Student: The target is a VOC domain-containing protein from Bacillales: MKTPIQNRIHTIFIHVSDLKASAHWYADLLGQEVDLDDVTRPVHTIPVADYTSLTLDAGPEGEHKDIVPARFPIFNFHADDIHEAHGYVEGIGIEVVQPITSFDDFSFFTVKDPDGHLIMICTG

The starting design is a 91-residue minibinder: PLSPPETFAAFAVIAEEYARTRDSDALLDALLDVFDRAGLPDERATRRLVEKLENVARVGDEKGDSDEELAVHLEFTRRMGYLSLLRKAAQ

This is the structural model for those sequences.
């Protein structure tokens, strides 16, 4: 059956309290450069694939946002080699909050972003 | 047999109990029961899951995680193990 809705995620929105700090953190995680002078409220968009981006959303200047992270990861980033990815994040000072755990069909670990969002890195 | 929602509810209880007691034998018994009632008995995989959960707890203790934080990581790990078993059963 054909649908007019494309089977791809266009944007993942991440609510953040400090837009510049979060933009820097995600740029480090993904190995991207960021010019923090270009990072201004209300939002900053990070490309992650041809048709998919992360939009960090701090809201307009002067707005206070109560951020309540989901209890569990709601999406993940992929790595071909879980041990290389783990070494990378530790090497740049990102705390691993859940260690590498391997199942028959995938492995994963979890880190925490500046607002407490759980970010899963996985294989498979 | 347990439905997926009932199985997830049971995992939450198991996570909270283990985070409080650190009783690996009770953890194993509870997981064996839940997987059996869910129609997915696999003693070897369940023992391996307990080992993974023990490692998660060890790391959480080293980092100074609260019992609540640890319970989250334990529950997510068990959910991922359950998902892996469901995918194997569907093949």

How does it sit on the target?

Tutor: Every structure and outcome here is predicted, not measured. The binder docks through helices 3 and 4. On helix 3, L49 and K52 rest against target F103, V56 and V59 meet target P99, and K63 pairs with target E95. Helix 4 lays F76 and M80 across a hydrophobic patch formed by target F72, P73, F103, F106, F108 and M120. Around it, binder E69, E75, R87 and K88 form salt bridges with target K112, R71, D105 and D104, respectively. This is our first baseline.

Student: Does R79->E impair binding to the target?

Tutor: Yes, predicted binding is impaired. On helix 4, R79 lies against target F72, which glutamate hardly reaches. Arginine's long, flat-ended side chain probably covers the ring better. R79 stays.

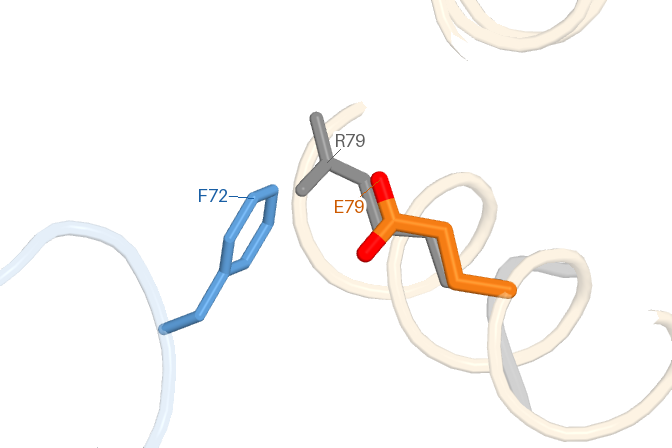
R79->E beside target F72, with the old side chain gray, the new one orange and the target's residues blue. Each close-up shows one of several predicted models, with close polar atoms joined by dashes; the text counts only contacts that most of the models share.

Student: Is the R87->Y variant a better binder than the baseline?

Tutor: No, it is predicted to be far poorer. R87, on helix 4, forms a salt bridge with target D105 and leans on target F106. Tyrosine cannot supply that charge, a plausible cause, but the variant has no reliable placement to inspect. R87 stays.

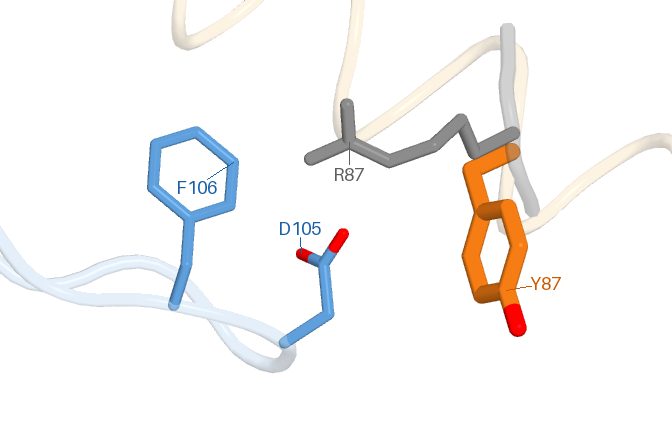
R87->Y with target D105 and F106.

Student: Is it true that V59->T leaves binding unaffected?

Tutor: Yes, essentially unaffected in the prediction. Threonine resembles valine in shape and keeps this helix 3 contact with target P99, although binder K63 loses its packing against target E95. The baseline keeps valine.

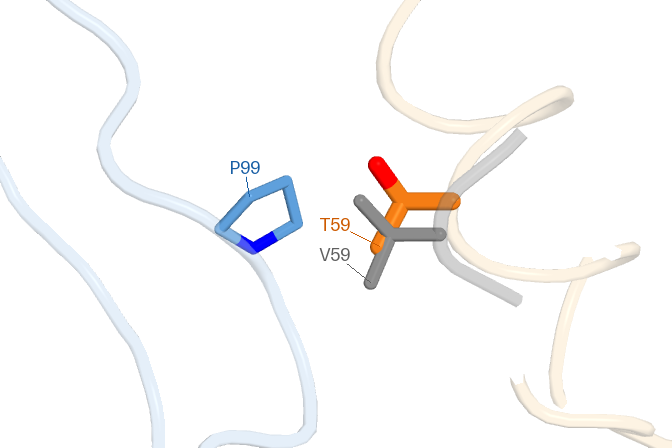
V59->T with target P99.

Student: Does F76->L favor or disfavor binding?

Tutor: It favors predicted binding. Leucine touches the same target residues as phenylalanine: F72, P73, F108 and M120. Elsewhere, binder M80 gains target M120, while binder K63 loses packing against target E95 and binder E75 loses its bridge to target R71. The smaller side chain may let helix 4 settle differently in this design. F76->L enters the baseline.

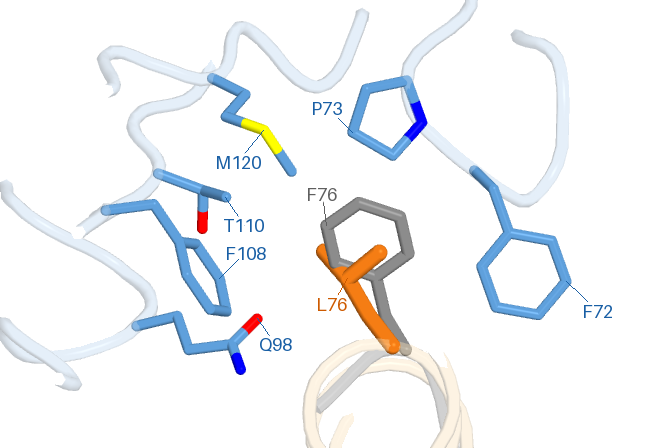
F76->L with target F72, P73, F108 and M120.

Student: Does R48->K + E75->N reduce affinity?

Tutor: Yes, computed affinity falls sharply. In the baseline, R48 on helix 3 only grazes target D104, and E75 on helix 4 rests against target F72. The variant cannot be placed with confidence, and neither edit can be blamed alone. Both are dropped.

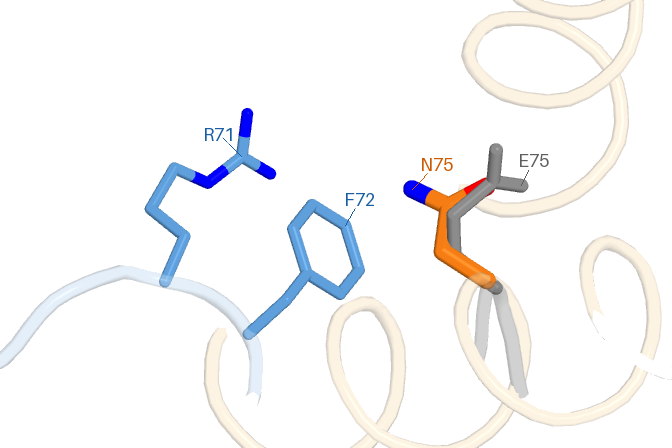
E75->N with target R71 and F72.

Student: Does L76->E impair binding?

Tutor: Yes, modelled binding is severely impaired. Leucine reaches target F72, P73, F108 and M120, whereas glutamate retains only M120. Burying a carboxylate among these nonpolar groups probably strips away its water with little in return. L76 stays.

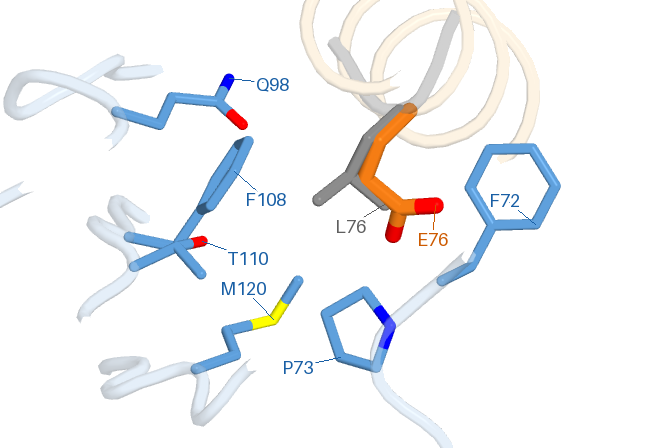
L76->E with target F72, P73, F108 and M120.

Student: Would R48->H + E68->Q make a better binder than the baseline?

Tutor: No, a much poorer one is predicted. Binder R48 merely brushes target D104, and E68 on helix 4 has no consistent target partner. The variant's docking is uncertain, and those sparse contacts do not explain so large a loss. Both paired variants that replace R48 fare badly, but neither isolates it. The baseline stands.

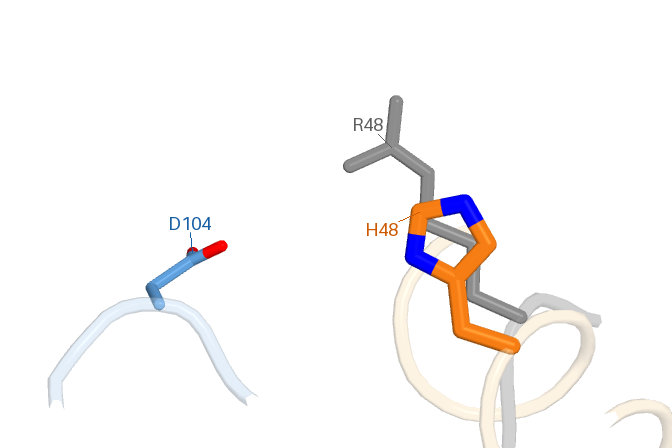
R48->H near target D104, with the variant overlaid on the baseline's pose.

Student: Would R79->K leave binding unaffected?

Tutor: No, binding is expected to drop. Lysine keeps the positive charge yet, like glutamate, scarcely meets target F72. That suggests arginine's reach and flat guanidinium group matter more than charge alone. R79 stays.

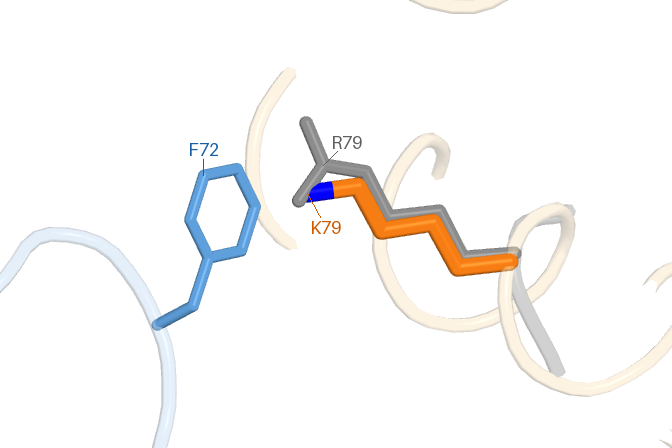
R79->K with target F72.

Student: Comment on whether E75->Q favors or disfavors binding.

Tutor: It disfavors binding in the prediction. Both side chains lie against target F72, so the contacts do not explain it. This baseline lacks the bridge to target R71, but glutamate may still feel an attraction that neutral glutamine forfeits. E75 stays.

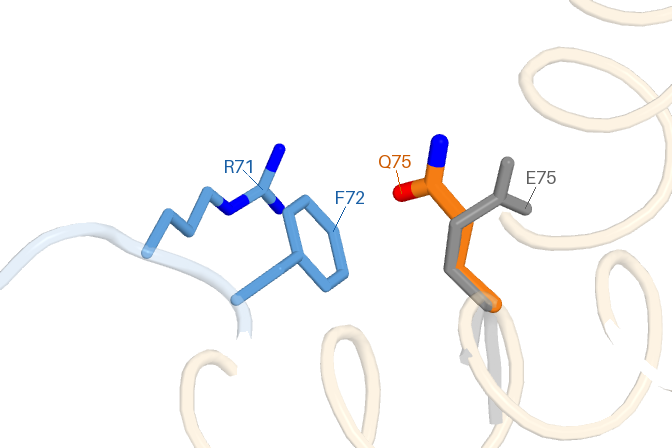
E75->Q with target R71 and F72.

Student: Does K63->N reduce affinity?

Tutor: Yes, predicted affinity decreases. From helix 3, K63 makes a salt bridge with target E95, hydrogen bonds to the backbone of target V96 and lies along target V97. Asparagine only skims them, probably because it is short and uncharged. K63 stays.

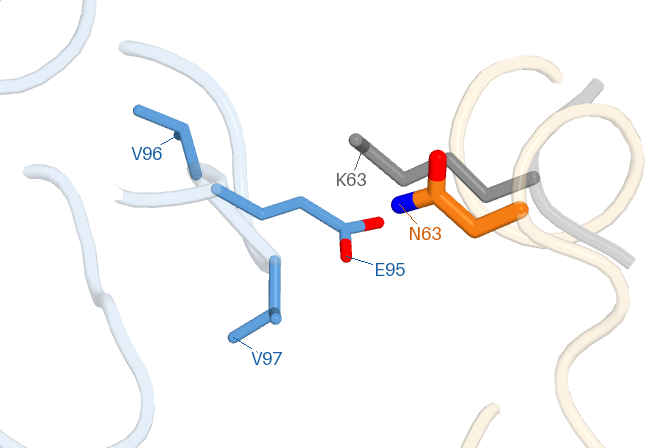
K63->N with target E95, V96 and V97.

Student: Does K52->L + R78->M impair binding?

Tutor: No, it improves predicted binding. On helix 3, L52 keeps lysine's packing against target T101 and F103 but gives up a hydrogen bond to the backbone of target S102. Position 78, on helix 4, has no lasting target contact before or after. Binder E75 regains its bridge to target R71, while binder E69 loses its own to target K112. Leucine plausibly suits the aromatic neighbor, but the credit cannot be divided. Both edits enter the baseline.

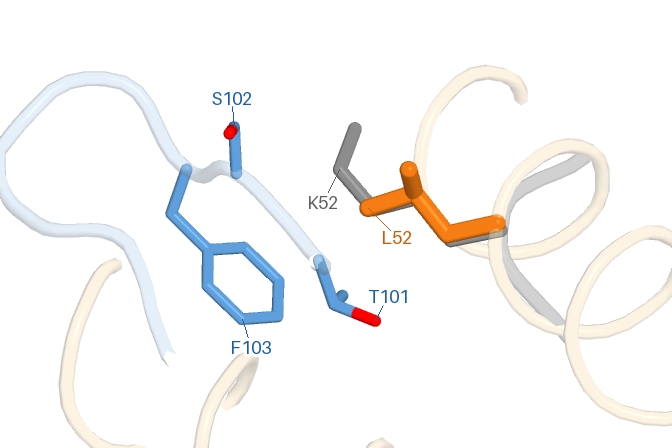
K52->L with target T101, S102 and F103.

Student: Is the R58->E variant a better binder than this baseline?

Tutor: No, they are predicted to be on par. Neither side chain at this helix 3 position steadily engages the target, which may be why reversing the charge matters little. R58 stays.

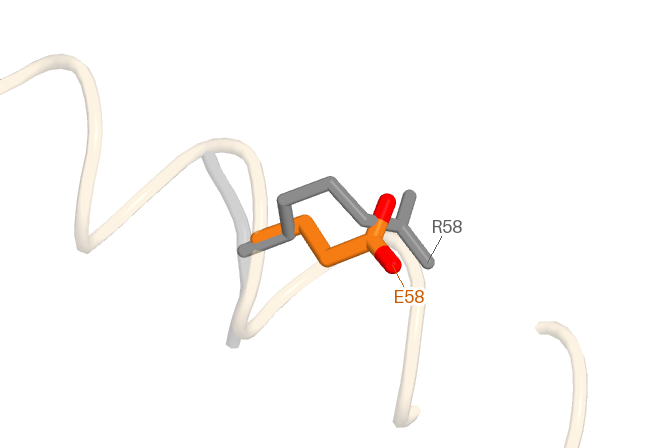
R58->E, with no target residue close enough to be drawn.

Student: In this baseline, would L76->E leave binding unaffected?

Tutor: No, computed binding drops steeply. This time glutamate keeps target F72 and P73 but loses F108 and M120, while binder V56 picks up target P99. The details differ, yet the likely problem is again a charge in a hydrophobic patch. L76 stays.

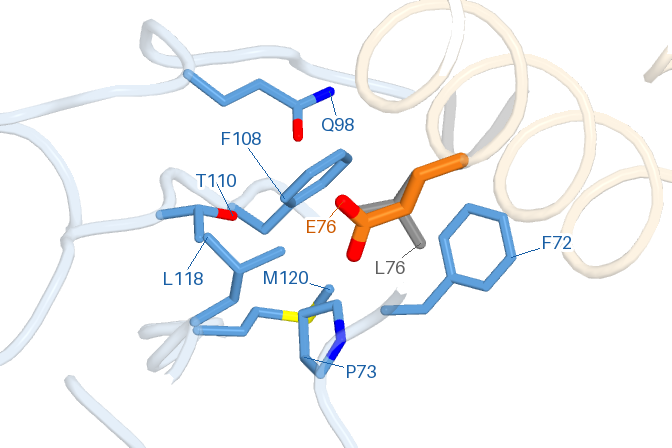
L76->E with target F72, P73, F108, L118 and M120.

Student: Does V59->F favor or disfavor binding?

Tutor: It favors modelled binding. Valine meets only target P99, whereas phenylalanine spreads along target V96, V97, Q98 and P99. Binder V56 also gains target P99, though binder L76 loses target F108. Since valine-sized threonine makes little difference, the broader surface is the likely benefit. V59->F enters the baseline.

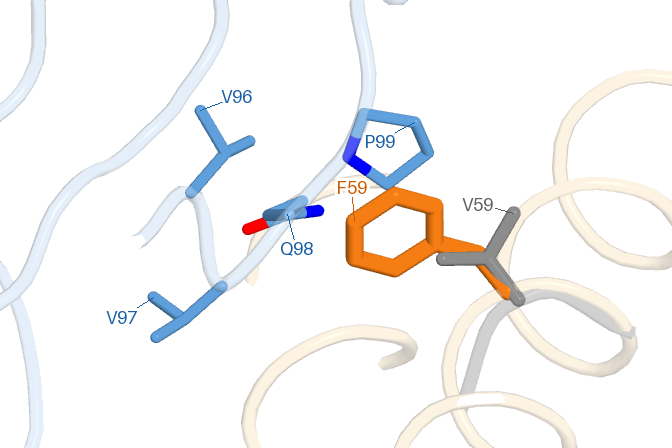
V59->F with target V96, V97, Q98 and P99.

Student: Does E75->P reduce affinity?

Tutor: Yes, affinity is expected to decrease. Proline still touches target F72, but the bridge to target R71 disappears. Binder V72 loses target R71 and F72, and binder H73 loses target V97, although binder L76 recovers target F108. Besides removing the charge, proline may distort helix 4, since it cannot donate a backbone hydrogen bond. E75 stays.

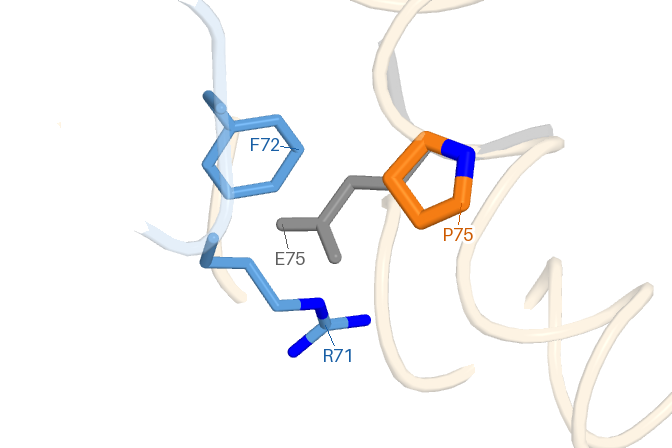
E75->P with target R71 and F72.

Student: Does L76->F impair binding?

Tutor: No, it improves predicted binding. Phenylalanine keeps target F72, P73 and M120 and reaches target F108, which leucine misses in this baseline. Binder M80 lets go of target M120. This reverses an earlier favorable edit, so the preferred size seems to depend on the rest of the binder: the intervening edits may have shifted the fit enough to reward a larger side chain. L76->F enters the baseline.

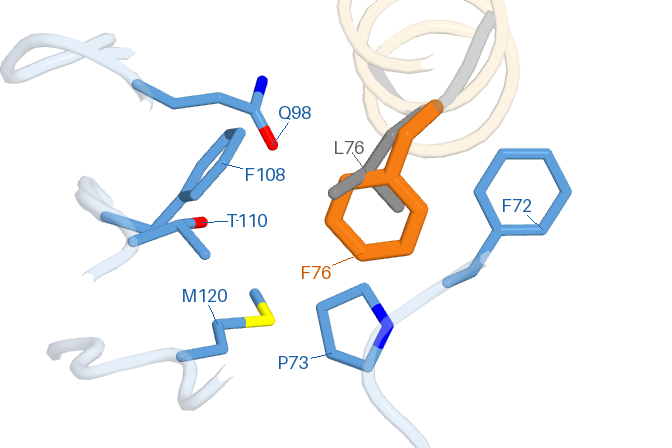
L76->F with target F72, P73, F108 and M120.

Student: Which design is best overall?

Tutor: The one carrying K52->L + V59->F + R78->M relative to the start. It is predicted to bind far better than the starting design, with a confidently modelled interface. Its sequence is: PLSPPETFAAFAVIAEEYARTRDSDALLDALLDVFDRAGLPDERATRRLVELLENVARFGDEKGDSDEELAVHLEFTMRMGYLSLLRKAAQ

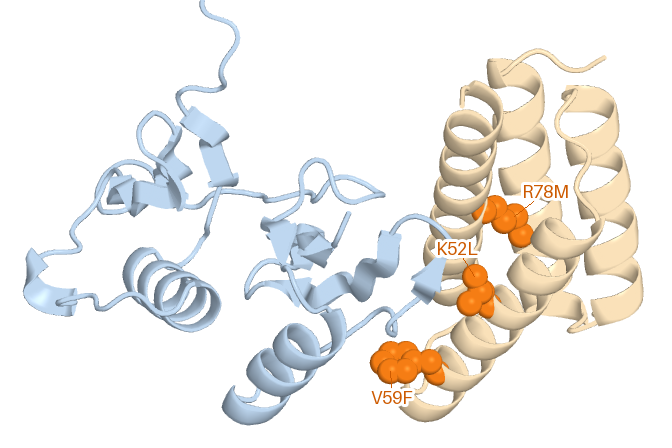
The whole final complex, with the target pale blue, the binder pale orange and the side chains that differ from the start as orange spheres.

Student: What does this target want from a binder?

Tutor: The predictions favor a hydrophobic center. Binder position 76 wants phenylalanine or leucine, depending on context, against target F72, P73, F108 and M120. Binder M80, L49 and L52 gather around target F103, though L52's benefit is seen only together with M78. At binder position 59, a broad aromatic side chain suits the target stretch from V96 to P99.

Around that center, they favor charged side chains with enough reach: binder K63 for target E95, binder E75 for target R71, binder R87 for target D105, and arginine at 79 against target F72. The final model also retains hydrogen bonds from binder H73 and T77 to target Q98, and binder K88's bridge to target D104, although no variant tests these.

They disfavor glutamate at 76, glutamine or proline at 75, asparagine at 63, tyrosine at 87 and even lysine at 79. They also suggest revisiting a hydrophobic position once other parts of the interface change.